Designing a nanobody against an SCP2 domain-containing protein

Target, an SCP2 domain-containing protein from Neoptera: MSLQSDAVFQKIIDGLKDNAAKAKAINGVFLYKITKDGKVAKEWTLDCKSAKAYEGPAQGVKVDTTLTVADEDMVDIALGKLNPQAAFMKGKLKIAGNIMLTQKLAPLLKTDAKL

Starting nanobody, numbered sequentially along the chain: DVQLVESGGGLVQPGGSLRLSCAASGRTFGIYAMGWFRQAPGKEREFIGAIYWSGDSPYYALSEKGRFTISRDNSKNTLYLQMNSLRPEDTAVYYCAARYYNKEDGSPTPYWGQGTLVTVSS

Predicted structure:
């Protein structure tokens, strides 16, 4: 299934290759659940411990933090149209597990994607 | 669960200052973050900034950095917004918001105050 946020995650994958040391310093594994029409449509794993990101559930590692966000909202965050702090305060971004690790993730989530 | 009451709004001239308050009452234990939003007529609710209990410093939306200061008095469960150098464009209803967080339950529905009107006009 093709989602608008696929391009965002591809940019994150590419950025992790260029910023492996910064990713490893976060020392956490993040699972994104991307929703469409209120249902999880796709999952992405950001394994910052290995500086790798891929589609699907975590493989061989324990997830520290799960983030649930709609496809359109993920794109808006990446484009700078929706402040991620505002998204959390509004309930558009849901977080389970180790919420403190998500504060370290923001520098890696910024993209220059022109969608 | 929790009640948020904003106060301190009113009519102020351009260049003036106002301090808004948001008093939290009821079940205040477990509030993870509190923040300010505003909504001008016909516009979407705009994020101003927030304080997180896990952090020491407020976070501000980029556009409001320098004129607005967010602070909290933990002993009174009160959040403040100090607004300086006010402009007509700052005219809006200002809302306080609160988020609980529980590792087991995640992030439940946000709580909102009723809002307080700030009018900046000559």
């Amino acid at each position: 299934m093709s989602l608008q946020s696929d391009a965002v995650f591809q940019k994150i994958i590419d950025g992790l290759k260029d910023n492996a040391a910064k990713a490893k310093a976060i020392n956490g594994v993040f699972l994104y659940k991307i929703t469409k029409d209120g249902k999880v449509a796709k999952e992405w794993t950001l394994d910052c411990k290995s500086a790798k990101a891929y589609e699907g559930p975590a493989q061989g590692v324990k997830v520290d933090t799960t983030l649930t966000v709609a496809d359109e909202d993920m794109v808006d965050i990446a484009l700078g149209k929706l402040n991620p702090q505002a998204a959390f305060m509004k309930g558009k971004l849901k977080i389970a597990g180790n919420i403190m690790l998500t504060q370290k993730l923001a520098p890696l989530l910024k993209t220059d994607a022109k969608l | 669960d929790v009640q948020l009451v904003e106060s301190g709004g009113g009519l102020v001239q351009p260049g003036g200052s106002l301090r808004l308050s948001c008093a939290a009452s009821g079940r205040t234990f477990g509030i993870y973050a509190m923040g300010w939003f505003r909504q001008a007529p016909g516009k979407e609710r705009e994020f101003i900034g927030a304080i997180y209990w896990s952090g020491d410093s407020p976070y501000y939306a980029l556009s409001e950095k320098g004129r607005f200061t967010i602070s909290r008095d933990n002993s009174k469960n009160t959040l403040y917004l100090q607004m300086n150098s006010l402009r007509p464009e700052d005219t809006a209803v200002y809302y306080c918001a609160a988020r609980y967080y529980n590792k087991e339950d995640g992030s439940p529905t946000p709580y909102w105050g009723q809002g307080t009107l700030v009018t900046v006009s000559s």

All structures and binding outcomes here are computed predictions, not measurements.

1. What does R99Y, in the binder's CDR3 loop, do to binding? Prediction: The effect is negative. R99 lies against target F88 and M89 and hydrogen-bonds to the F88 backbone, whereas the tyrosine variant cannot be placed reliably. A rigid ring may be unable to reach that backbone as a flexible chain does.

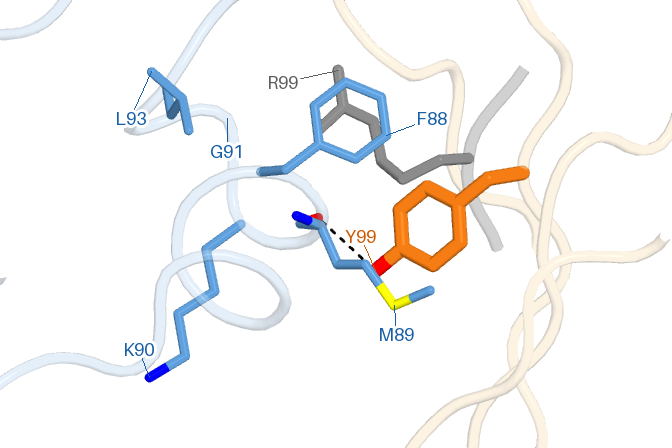
R99Y, with the old side chain gray, the new one orange, and target residues including F88 and M89 blue. In every panel, a dashed line is a polar contact in that particular model; the text goes by what most predictions agree on, which may be fewer bonds.

2. How does K103A, further along CDR3, fare? Prediction: It has a negative effect. Binder K103 only grazes target G97, yet with alanine the binding mode becomes uncertain. So slight a contact does not explain the loss.

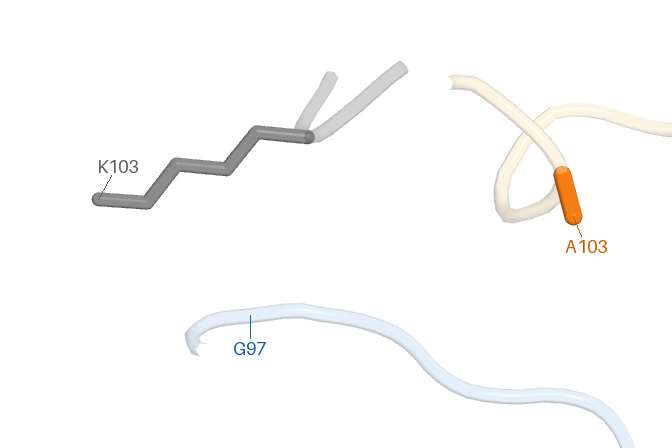
K103A overlaid on the earlier pose, near target G97.

3. What follows from G35L in CDR1? Prediction: The result is negative. Binder G35 sits at the edge of target M89, and no dependable complex emerges with leucine. There may be too little room for a bulky side chain.

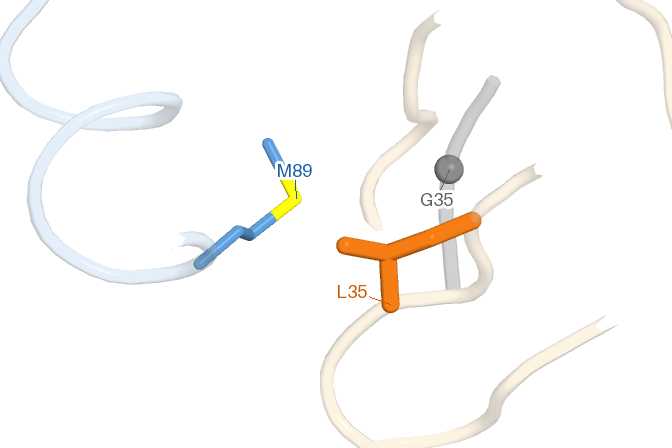
G35L beside target M89.

4. Does the nearby replacement A33L help or hurt? Prediction: Its effect is negative. Binder A33 brushes target M89, while the leucine variant has no clear placement. Although leucine suits methionine chemically, its size probably crowds this spot.

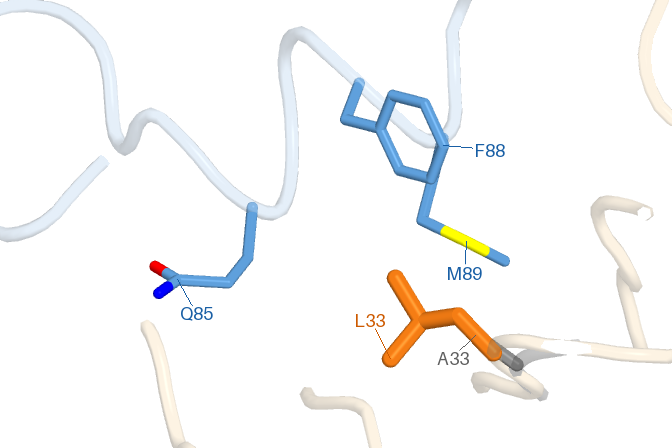
A33L with target Q85, F88 and M89.

5. What happens when Y32H/Y59W/A97I alters all three CDRs? Prediction: The combined effect is negative, so the starting sequence remains the best design so far. Binder Y32 rests on target F88 and I99, binder Y59 meets target Q85 and hydrogen-bonds to N83, and binder A97 skims target M89. The variant's contacts are uncertain, and no single replacement can be blamed.

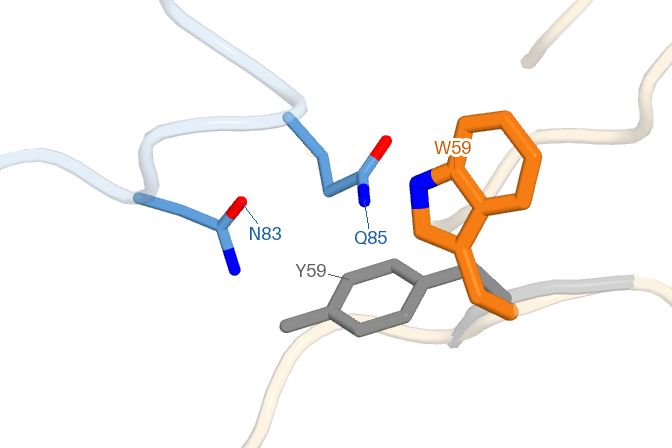
Y59W overlaid on the earlier pose, near target N83 and Q85.

6. What about M34I/Y52F/P108V, again with a replacement in each CDR? Prediction: The effect is positive, and this becomes the best design so far. Binder F52 keeps the tyrosine's contacts with target Q85 and F88 and adds M89. Binder V108 reaches target F88, where proline had no lasting contact, while I34 gives up a faint touch on target M89.

The binder also shifts. Its F47 trades target N83 and Q85 for M89, its F37 leaves target K90, its Y59 gains target A86, and its R99 hydrogen-bonds to the target M89 backbone. Fuller nonpolar cover of target F88 and M89 may explain the gain, though the replacements cannot be credited separately.

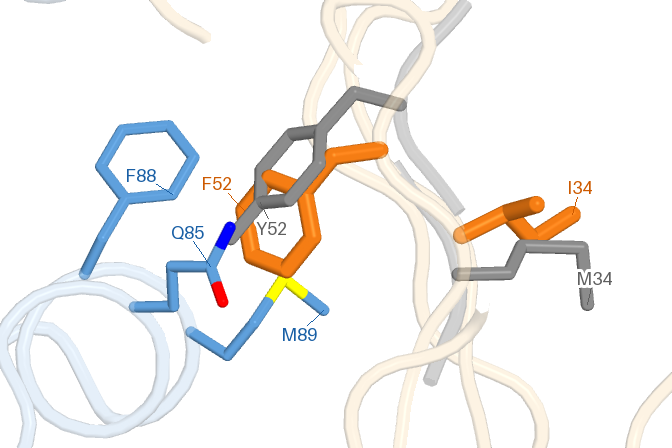
Y52F and M34I with target Q85, F88 and M89.

7. How does binding respond to G106H in CDR3? Prediction: The effect is strongly negative. Binder G106 forms a backbone-to-backbone hydrogen bond with target G97, and histidine leaves the complex poorly defined. Such a close approach may depend on glycine's small size or backbone flexibility.

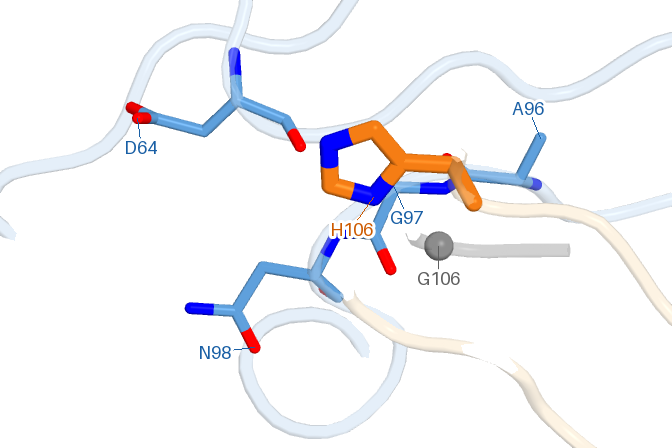
G106H overlaid on the earlier pose, near target A96, G97 and N98.

8. What comes of F52L/R99Y/G106Y, spanning CDR2 and CDR3? Prediction: The outcome is strongly negative. Binder F52 and R99 both cover target F88 and M89, and binder G106 bonds to target G97, but the variant finds no trustworthy arrangement. This agrees with trials 1 and 7 without showing which replacement costs most.

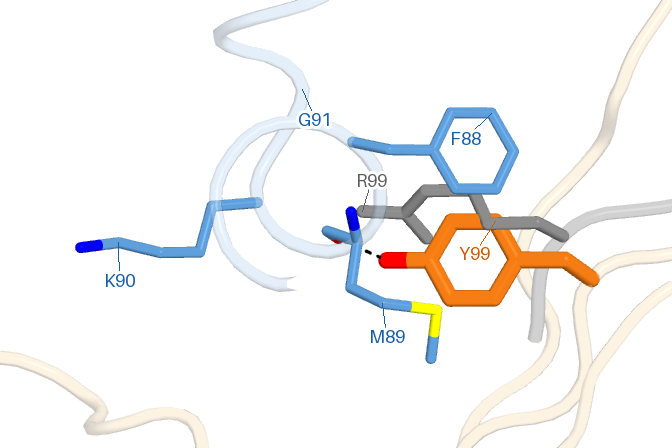
R99Y with target F88, M89, K90 and G91.

9. Does R99K, which keeps the charge at this CDR3 position, make a difference? Prediction: It has a positive effect and is carried forward. Lysine still lies along target F88 and M89, but the hydrogen bond moves from the backbone of M89 to that of F88. A slim, flexible chain ending in an amine seems to fit better than arginine's broad tip or tyrosine's ring.

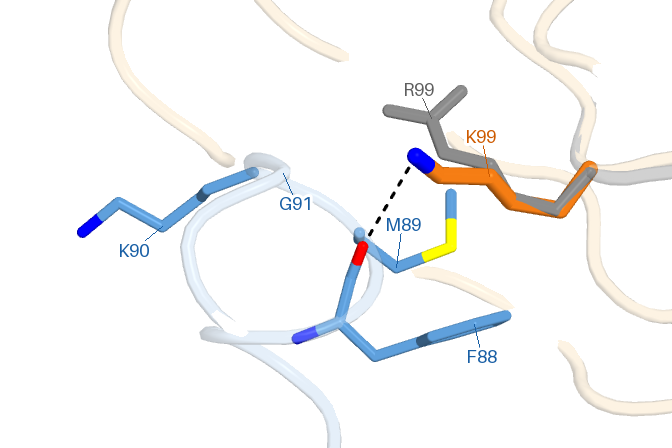
R99K with target F88, M89, K90 and G91.

10. What does D56P do in CDR2? Prediction: The effect is neutral, and the replacement is not kept. Neither residue contacts the target consistently. Binder S54 exchanges its hydrogen bond to target Q103 for simple packing, at no apparent cost.

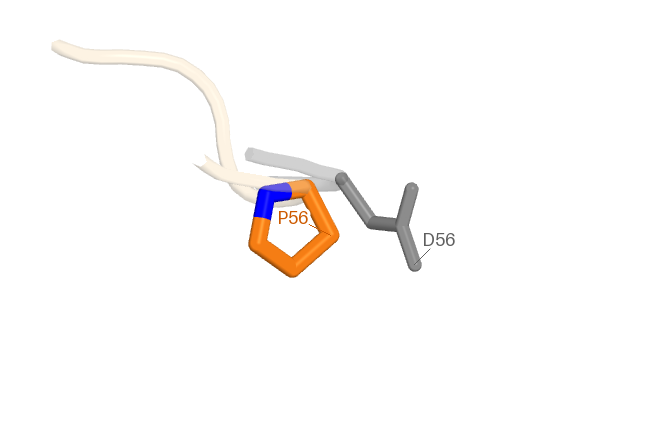
D56P, with no target residue close enough to draw.

11. How does G35F/Y59N/V108I, spread across the CDRs, turn out? Prediction: Its effect is strongly negative. Beforehand, binder G35 borders target M89, binder Y59 leans on target N83 and A86, and binder V108 meets target F88. Afterward, no reliable contacts can be assigned. Crowding at binder position 35 would fit trial 3, but the other replacements may also contribute.

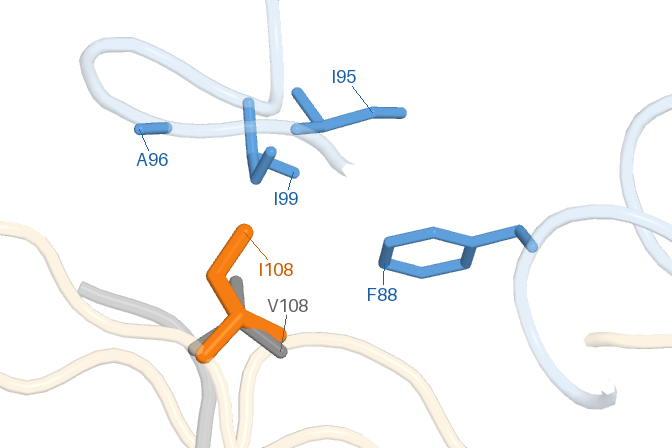
V108I with target F88, I95, A96 and I99.

12. What if G55I adds a branched side chain to CDR2? Prediction: The result is neutral, so glycine stays. Isoleucine just reaches target Q103, where glycine had no stable contact. A glancing touch between nonpolar and polar side chains probably offers little.

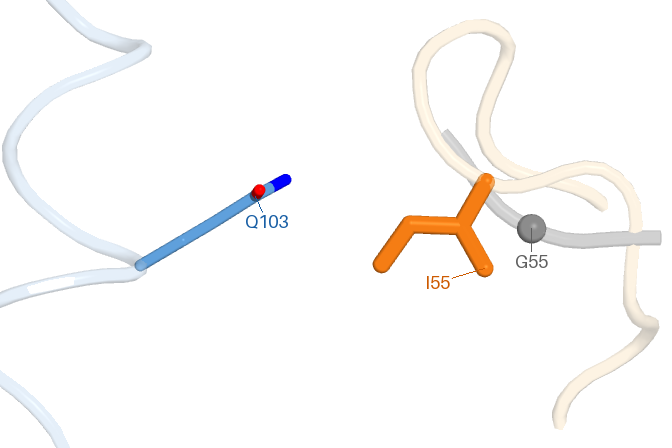
G55I beside target Q103.

13. Where does Y101K, in CDR3, take the design? Prediction: The effect is strongly negative. Binder Y101 presses against target I99 and hydrogen-bonds to the backbones of G97 and I99, whereas the lysine variant has no convincing placement. Lysine can donate hydrogen bonds, but it likely cannot replace a flat ring against this nonpolar surface.

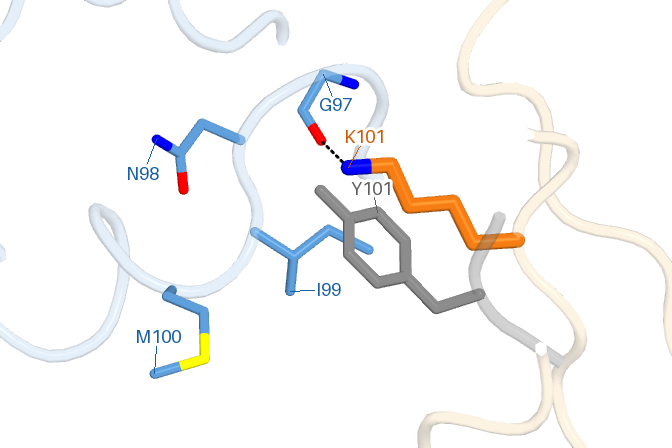
Y101K with target G97, N98, I99 and M100.

14. What happens when W53R swaps a CDR2 ring for a charged chain? Prediction: The effect is positive, giving a new best design so far. Binder W53 rests on target M100, while arginine makes no persistent target contact. The contacts do not explain this gain.

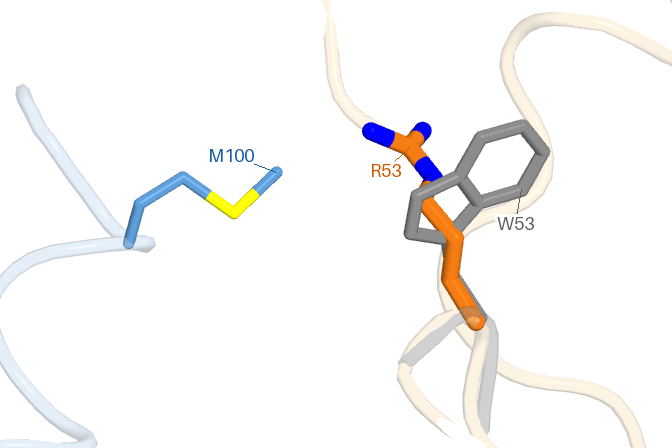
W53R near target M100.

15. How does F52L, in CDR2, fare on its own? Prediction: The outcome is negative. Phenylalanine fits against target Q85, F88 and M89, but leucine only brushes target Q85 and Q103. A new hydrogen bond from binder Y32 to target Q103 does not compensate, suggesting that the ring's nonpolar contacts matter more.

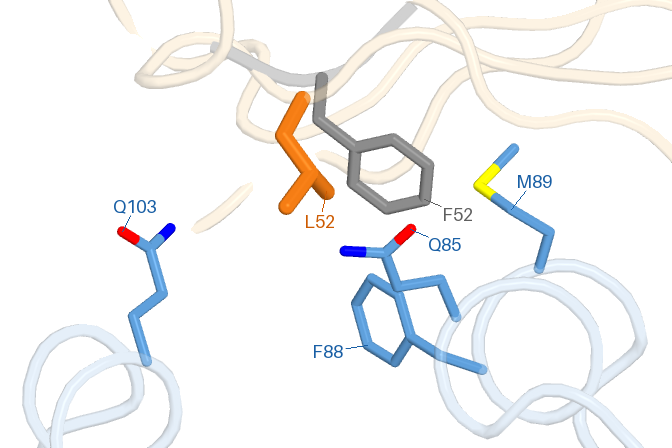
F52L with target Q85, F88, M89 and Q103.

16. Does trimming a CDR2 side chain with S54G matter? Prediction: The effect is neutral, and serine is retained. Its light touch on target Q103 disappears, as does the contact of binder F37 with target K90. Binder Y32 and the R53 backbone gain hydrogen bonds to target Q103, perhaps offsetting those losses.

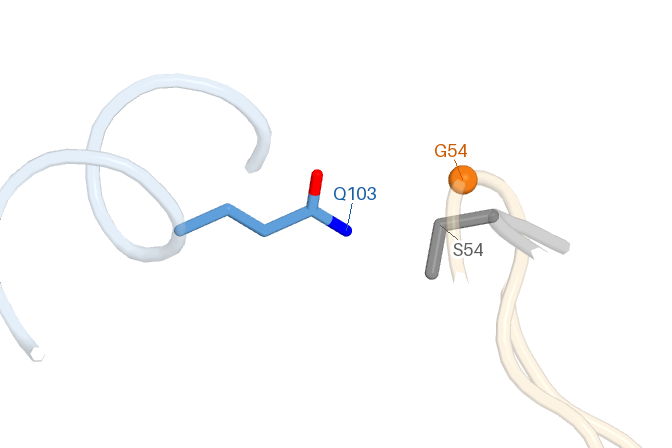
S54G near target Q103.

17. What does F29S do in CDR1? Prediction: It is neutral and is not adopted. Binder S54 settles against target Q103, but neither F29 nor S29 steadily engages the target, which probably explains the tolerance.

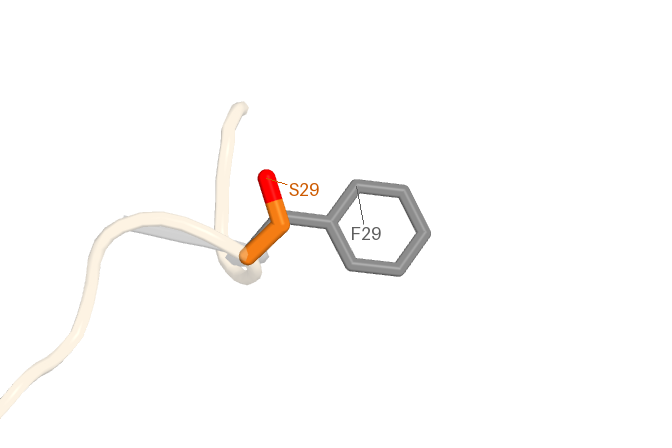
F29S, with no target residue near enough to show.

18. And what of N102D, which adds an acidic group to CDR3? Prediction: Binding is essentially unchanged, so asparagine stays. Neither side chain has a lasting partner on the target, and binder S54 again gains packing against target Q103 without evident benefit.

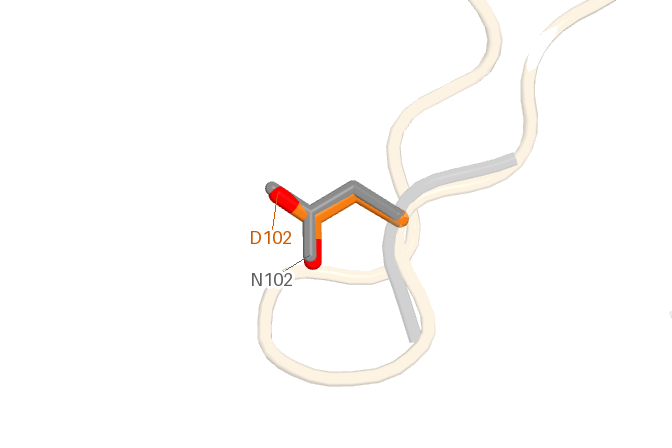
N102D, with no target residue within drawing range.

The best design overall comes from trial 14 and carries M34I/Y52F/W53R/R99K/P108V. It is predicted to bind far better than the start, with a confidently modelled interface.

Final sequence: DVQLVESGGGLVQPGGSLRLSCAASGRTFGIYAIGWFRQAPGKEREFIGAIFRSGDSPYYALSEKGRFTISRDNSKNTLYLQMNSLRPEDTAVYYCAAKYYNKEDGSVTPYWGQGTLVTVSS

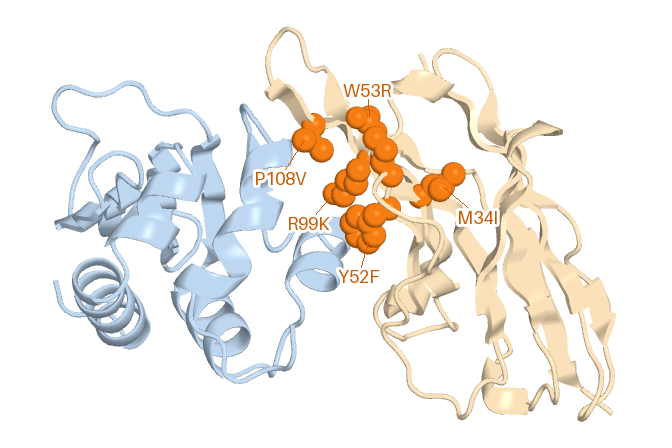
The final complex, with the target pale blue, the binder pale orange, and side chains that differ from the start as orange spheres.

The predictions favor a binder that surrounds target F88 and M89 with nonpolar surface. Binder Y32, F52 and V108 meet target F88, while A50, F52 and the framework residues F37 and F47 meet target M89. Binder Y59 extends the interface to target N83 and A86. At binder position 52 phenylalanine is preferred to leucine, and at 99 lysine is preferred to arginine or tyrosine.

They also favor hydrogen bonds to the target's backbone: from binder K99 to target F88, from the aromatic Y101 to target G97 and I99, and between the compact G106 and target G97. Binder R53 and K103 are preferred for reasons the contacts leave unclear.

On this evidence, avoid bulk at binder positions 33, 35 and 106, a ring at 99, and loss of the rings at 52 and 101. The replacements tried at 29, 54, 55, 56 and 102 are tolerated, but extra contact with target Q103 brings no net gain in predicted binding.